# Fitting a minibinder to the helices of NfnB

A protein surface that mixes charged and nonpolar groups poses an awkward chemical problem. Covering the nonpolar parts releases ordered water, which is favorable, but covering their polar neighbors strips away water that they need replaced with other partners. The bacterial nitroreductase NfnB has such a surface, with alanines, leucines and a valine lying among acids, amides and lysines on its helices. Here a 66-residue minibinder meets it with beta strands and loops.

The target sequence is: MSVRQLLTSRSSTRGFLDKPVADEVLHQIFSDAQQSPSNCNTQPWKTHVISGEKKDALSALLVTEVMSGKPPSPDFDWTVSYQGDHRERQFGSASALYGALGIERQDKQARGAAMIKNWQFFGAPHAVFFTMEKYLNIMGAVDLGIYAQSLALLLAEQGIGCCMQGALGQFPAPVREFLSLSDSEGVLFGMSFGYPDPDAAINQAKTDRVSLDTAVNFVA

The starting binder is: MKGIKISTVEGKNYIVIRIKDKDKPDYVSFIVKLKNSETGEYDVYILIPFLKTFKTLKYKIPKELL

In silico complex, binder last:
């Protein structure tokens, strides 16, 4: 498949088969992802791939933390309250997701249950935490974003779906303890991945893209 | 209780015990965490699947009972 075909056909996958990705395939994909560019070739990403019983135990720890009522305490200040057109698009994507789940806007209980799925990794057999040194600023985060998108396309080439998740950066303390991360290493975000479940209605959520004229200004 | 599996994962300051049918989602999870190293107090959480989310029970347990 071409890069164009991968970009136009992929979407966030939130329903997965139990089937794990074979170790050989994982190792090839993550090896190829190391070709991602970064500022000054610093390659600041640290990638923590978690599977099996350890993934499920980490999920239990995270769900317990989230259910405790503690406020999010991310290692990096990336929290945004979207405005204007960005807020409208945020509503559009949320509507598509809850529509696919059959969840009504006013049903706060069902929406809360859907949100907790982030810390269950949407039932995926694999989860990733992307970390970097805390001293890194916005350009380090750009480098991790480029790396994560390269990874997403490599996964898509192998028929593997993924969902990038800012939520996985919201409660870093259980992650830090579980992975034995040093205090200088911060959790930026994460990703769930596996083979898409063709019967999962949530995978049918579709999001629009703004027009070229809205997004791009060609100046000559 | 055929096919019941208990999975235990230990860290430095926690133990996660998951009880499930062999290849099925957890029925319940027990999380034991060290809350205060000076007093030796432990928090025990019981995580129970309920209504597509979870019900969490929390107990504070003195070290001498563990």
């Amino acid at each position: 498949m071409s890069v164009r075909q991968l970009l136009t056909s992929r979407s966030s996958t939130r329903g997965f088969l139990d089937k794990p990705v074979a170790d050989e395939v994982l190792h090839q994909i993550f090896s190829d992802a190391q070709q991602s560019p970064s500022n000054c070739n610093t390659q600041p990403w640290k990638t923590h791939v978690i599977s099996g019983e350890k993934k499920d135990a980490l999920s239990a720890l995270l769900v317990t933390e989230v259910m405790s009522g503690k406020p999010p305490s991310p290692d990096f200040d990336w929290t945004v309250s979207y405005q204007g057109d960005h807020r409208e698009r945020q509503f559009g994507s949320a509507s598509a997701l809850y529509g696919a789940l059959g969840i009504e806007r006013q049903d706060k209980q069902a929406r809360g249950a859907a949100m907790i799925k982030n810390w269950q990794f949407f039932g995926a057999p694999h989860a990733v935490f992307f970390t970097m040194e805390k001293y890194l600023n916005i350009m380090g985060a750009v480098d991790l974003g480029i790396y994560a998108q390269s990874l997403a396309l490599l996964l898509a080439e192998q028929g593997i779906g993924c969902c990038m998740q800012g939520a996985l950066g919201q409660f870093p303390a259980p992650v830090r303890e579980f992975l034995s991360l040093s205090d200088s290493e911060g959790v930026l975000f994460g990703m769930s991945f596996g083979y898409p479940d063709p019967d999962a209605a949530i995978n049918q959520a579709k999001t629009d893209r703004v027009s070229l004229d809205t997004a791009v200004n060609f100046v000559a | 209780m055929k096919g019941i599996k208990i999975s235990t994962v230990e860290g430095k300051n926690y133990i996660v015990i998951r009880i499930k049918d062999k290849d099925k989602p957890d029925y319940v999870s027990f999380i034991v965490k060290l809350k205060n190293s000076e007093t030796g107090e432990y928090d025990v959480y019981i995580l129970i699947p309920f209504l597509k989310t979870f019900k969490t029970l929390k107990y504070k347990i003195p070290k001498e009972l563990l």

All the structures and binding effects described here, however plausible, are computed predictions and have not been measured. Each mutant carries one replacement and is compared with the parent sequence, meaning the best design up to that point.

## Strand 4 and the nonpolar patch

Leu47Lys, in the binder's fourth strand, scores far below the parent sequence. Leu47 rests against the target's Ala60 and Val63, and with lysine in its place the binder has no reliable docked position. Neither target side chain can pair with a charge, so the likely problem is the cost of pulling an ammonium group out of water and into nonpolar surroundings. Leucine stays.

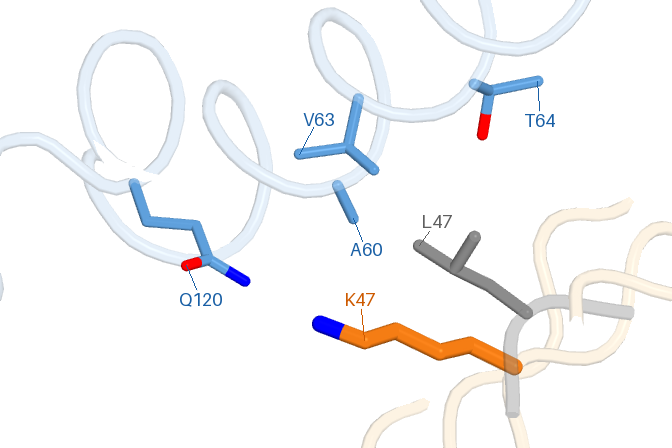
Leu47Lys, with the old side chain in gray, the new one in orange, and target residues Ala60, Val63, Thr64 and Gln120 in blue. The close-ups each come from a single predicted structure, whose polar contacts are dashed; the description keeps to bonds found in a majority of the models.

## Loops and strand 5

Lys55Glu, in a binder loop, gives a better predicted binder. The lysine has no consistent partner, whereas the glutamate hydrogen bonds to the target's Gln109 and lies against both that residue and Ala113. A carboxylate is a natural acceptor for a glutamine amide.

The binder also shifts, so that its Asn13 backbone bonds to the target's Glu177 and its Phe30 meets the target's Asp56 and Ala60. The gain may owe as much to this reseating as to the local bond. Glu55 becomes part of the parent sequence.

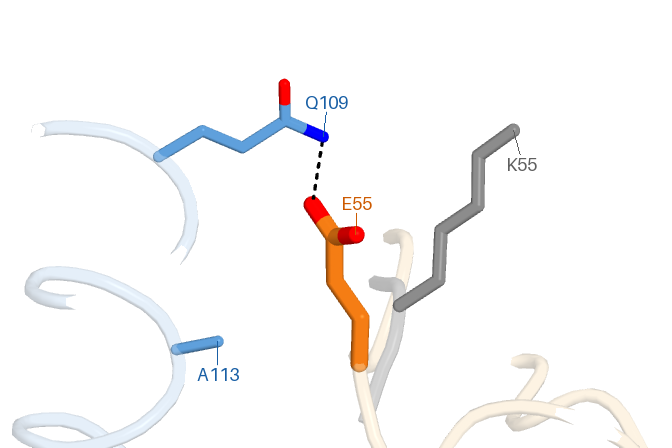
Lys55Glu beside target residues Gln109 and Ala113, with the old binder superimposed on the new pose.

For Asp26Lys, in another loop, the predicted effect is strongly negative. The binder's Asp26 makes no lasting contact with the target, yet the mutant cannot be placed with confidence. The contacts do not explain this, although reversing a charge could alter the loop's shape or the binder's overall electrostatics. Aspartate is retained.

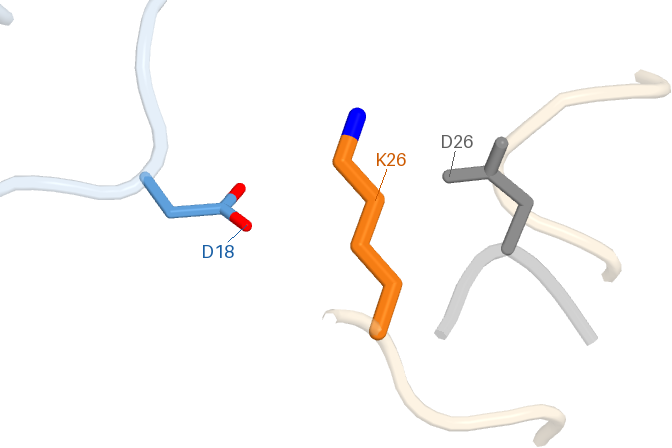
Asp26Lys overlaid on the earlier design's pose, with the target's Asp18.

Thr56Ser, in strand 5, makes a much poorer predicted binder. Thr56 hydrogen bonds to the target's Gln120, while the serine mutant yields no dependable complex. Serine keeps the hydroxyl, so that group alone appears insufficient. Threonine's extra methyl may help orient it, and beta-branched residues also tend to stabilize strands. The parent sequence keeps threonine.

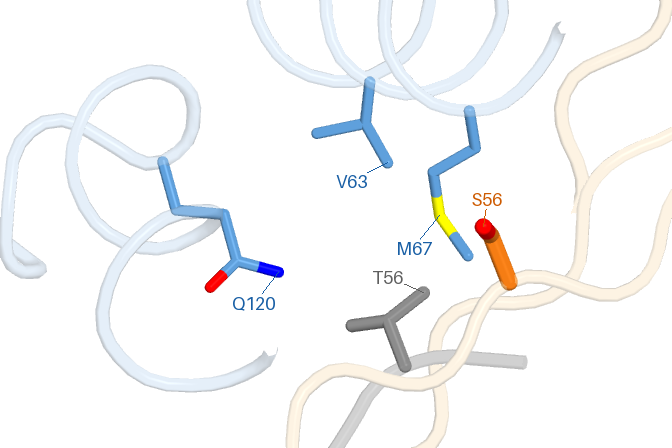
Thr56Ser placed on the earlier design's pose, near target residues Val63, Met67 and Gln120.

## The loop facing the target's Glu177

Asn13Phe scores far below the parent sequence. The binder's Asn13 nestles against the target's Glu177 and hydrogen bonds to it through both backbone and side chain. With phenylalanine, the binding arrangement becomes uncertain. The ring cannot donate the amide's hydrogen bond, and its bulk might also be hard to accommodate.

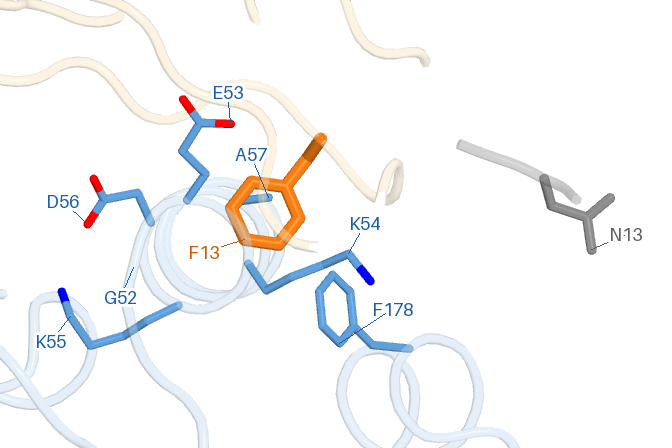
Asn13Phe overlaid on the earlier design's pose, with target residues Gly52 through Ala57 and Phe178.

Asn13Ala has a large negative predicted effect as well. Again the bonds to the target's Glu177 give way to a complex that cannot be modelled reliably. Because alanine is small, bulk cannot explain both results. The simpler inference is that the amide matters, for bonding to the acid and perhaps for shaping the loop. Asn13 remains.

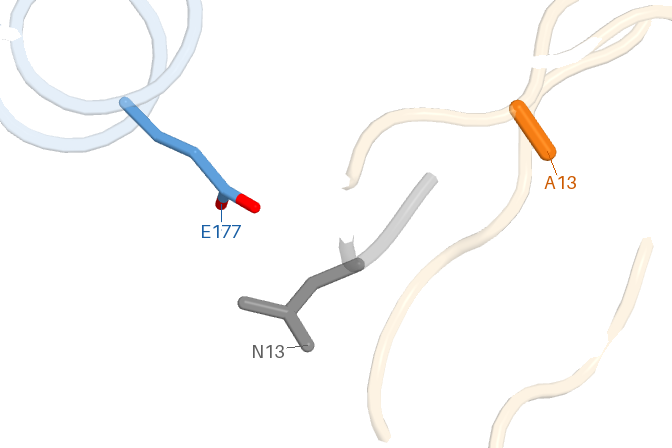
Asn13Ala and the target's Glu177, shown in the earlier design's pose.

Lys12Leu, one position earlier in the loop, is a poorer predicted binder. Lys12 only grazes the target's Glu177, while Leu12 bonds to it through the backbone, and the binder's Lys5 gains a salt bridge to the target's Glu53. In exchange, the binder's Arg18 loses its close packing with the target's Asp56, and its Lys58 loses a hydrogen bond to the backbone of the target's Thr64.

Those losses, perhaps together with the removal of a positive charge near an acid, seem to outweigh the gains. New bonds have to be judged alongside whatever they displace. The replacement is dropped.

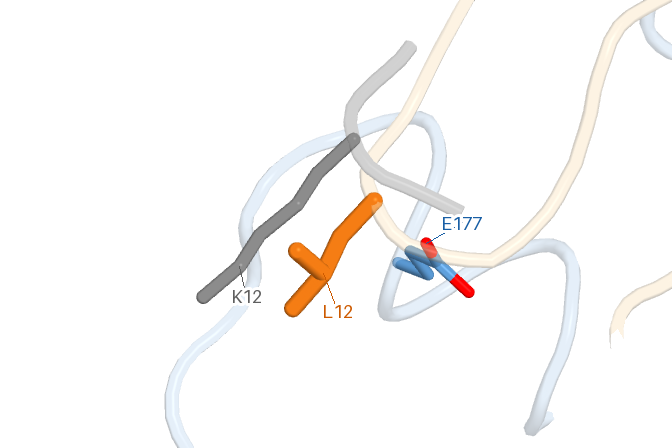
Lys12Leu next to the target's Glu177.

## Strands 4 and 5 along the helices

With Lys58Thr, in strand 5, the design scores far below the parent sequence. Lys58 lies along the target's Thr64 and Met67 and hydrogen bonds to their backbone, an interaction that suits an amine at the end of a long, flexible chain. The much shorter threonine finds no regular partner.

The binder shifts, bringing its Ile31 against the target's Ala60 and Thr64 and its Lys33 into a salt bridge with the target's Glu65. Meanwhile it gives up the Asn13 backbone bond and the Phe30 packing that arrived with Lys55Glu. Lys58 may therefore help position the whole sheet, and it stays.

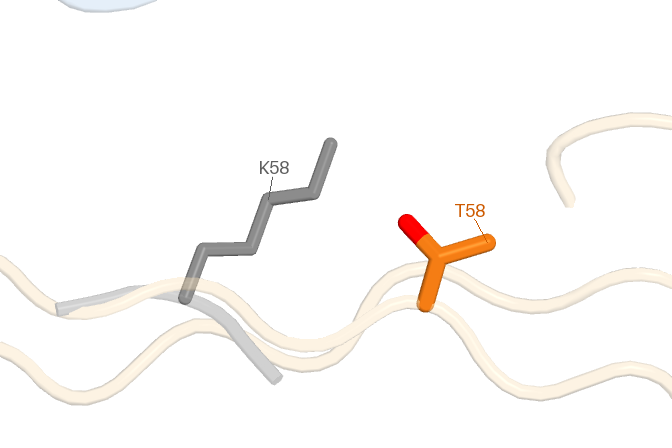
Lys58Thr with the old binder superimposed on the new pose and no target residue near enough to draw.

For Pro49Glu, in strand 4, the predicted effect is positive. Proline makes no persistent contact here, while glutamate settles against the target's Gln120. No hydrogen bond or salt bridge appears, so the benefit may come from added packing against a polar neighbor. Removing proline also restores a backbone NH and could ease the strand's geometry, and this mutant cannot separate the two explanations. Glu49 joins Glu55 in the parent sequence.

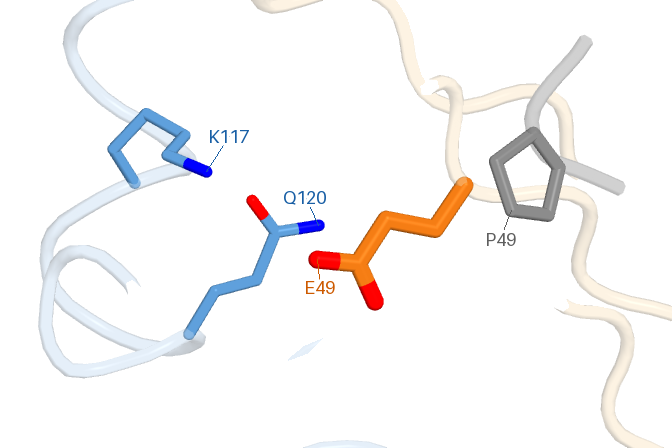
Pro49Glu with target residues Lys117 and Gln120.

## The sheet over the target's Ala57, Leu61 and Thr64

Tyr45Trp, in strand 4, produces a far poorer predicted binder. Tyr45 leans on the target's Thr64, but tryptophan keeps no steady hold on the target. The binder moves, and its Lys58 loses the hydrogen bond to the backbone of the target's Met67. The larger ring system probably cannot sit where the phenol does, and it is not carried forward.

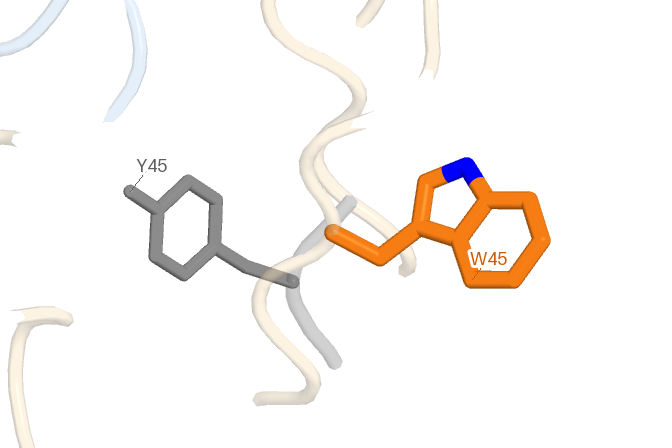
Tyr45Trp with the old binder overlaid on the new pose, where no target residue is within drawing range.

Val16Tyr, in strand 2, scores far below the parent sequence. Val16 fits against the target's Ala57 and Leu61, a good match of aliphatic surfaces, and the tyrosine mutant has no convincing docked arrangement. A long aromatic side chain plausibly holds the sheet away from the helix at a point where they need to be close. Valine is kept.

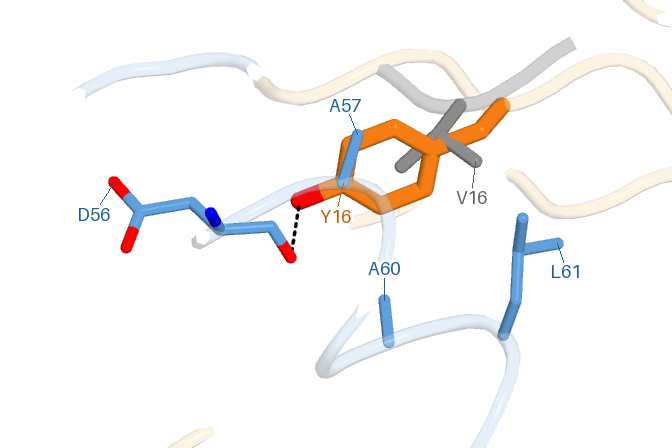
Val16Tyr among target residues Asp56, Ala57, Ala60 and Leu61.

The predicted effect of Tyr45His, back in strand 4, is strongly negative. Where tyrosine meets the target's Thr64, histidine leaves the binder's placement unresolved. Its smaller, more polar ring may cover the threonine poorly. Taken with the tryptophan result, this suggests that being aromatic is not enough and that tyrosine's particular shape or chemistry counts. Tyr45 stays.

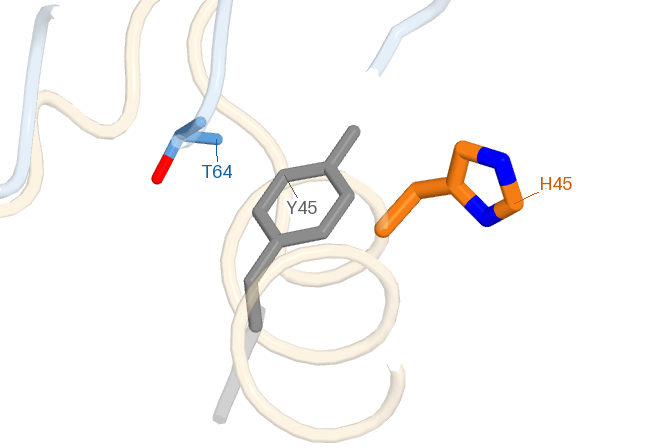
Tyr45His set on the earlier design's pose, beside the target's Thr64.

## Strand 2 opposite the target's Asp56

Arg18Gly is a much poorer predicted binder than the parent sequence. The binder's Arg18 lies against the target's Asp56 and forms a salt bridge with it, whereas the glycine mutant has no trustworthy pose. Glycine removes both the charge and the contact surface, and it may loosen the strand too, so several causes are possible.

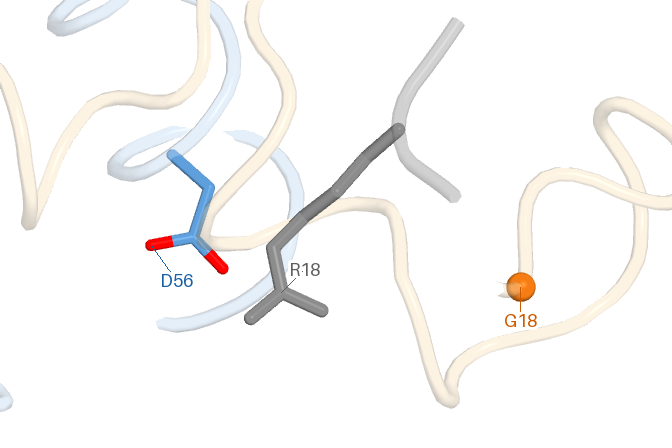
Arg18Gly overlaid on the earlier design's pose, with the target's Asp56.

Arg18Gln scores below the parent sequence, though by less than the glycine mutant. Glutamine replaces the salt bridge with a hydrogen bond to the target's Asp56. The binder shifts, and its Val9 loses contact with the target's Glu53. A neutral donor appears to do only part of arginine's job.

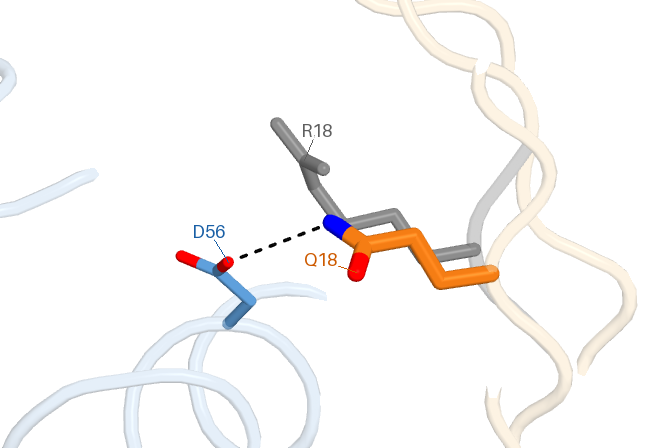
Arg18Gln facing the target's Asp56.

Arg18Leu has a large negative predicted effect. The pairing with the target's Asp56 disappears, and the binder adopts a different pose in which Leu18 merely brushes the target's Met67. Leucine supplies bulk but nothing to satisfy a carboxylate. The results at this position fit a preference for a salt bridge over a neutral hydrogen bond, and for either over no polar interaction. Arginine is retained.

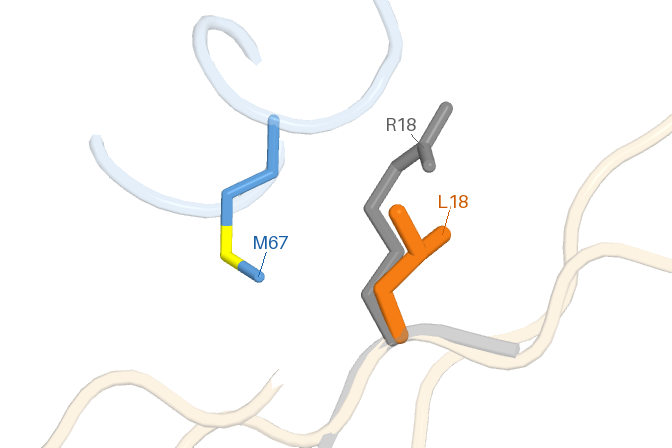
Arg18Leu near the target's Met67, with the old binder superimposed on the new pose.

## The interface as a whole

The best design overall is Pro49Glu+Lys55Glu. It scores far above the starting binder, and its interface is predicted with confidence.

Its sequence is: MKGIKISTVEGKNYIVIRIKDKDKPDYVSFIVKLKNSETGEYDVYILIEFLKTFETLKYKIPKELL

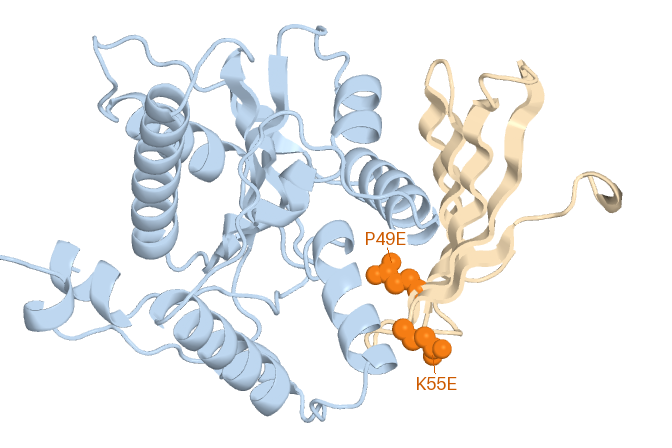
The whole final complex, with the target in pale blue, the binder in pale orange, and the side chains from Pro49Glu+Lys55Glu as orange spheres.

The predictions favor a sheet with a closely fitted nonpolar center. On the binder, that means compact Val16 against the target's Ala57 and Leu61, aliphatic Leu47 against its Ala60 and Val63, and Tyr45 against its Thr64. The binder's Val9, Tyr14, Phe30, Val32 and Phe54 extend this packing in the model, although no mutant tests them.

Around the center, the predictions favor specific polar side chains on the binder: Asn13 for the target's Glu177, Arg18 for its Asp56, Thr56 for its Gln120, and Lys58 for the backbone of its Thr64 and Met67. They also favor glutamate at binder positions 49 and 55 and aspartate at 26. The reasons for those acids are less certain, since neither Glu55 nor Asp26 is among the steady contacts of the final model.

The changes to avoid, as far as predicted binding goes, are a positive charge at binder position 47 or 26, a bulky ring at 16, tryptophan or histidine at 45, leucine at 12, and any trimming or nonpolar substitution of the side chains at 13, 18, 56 and 58, where even the loss of a methyl group can be costly.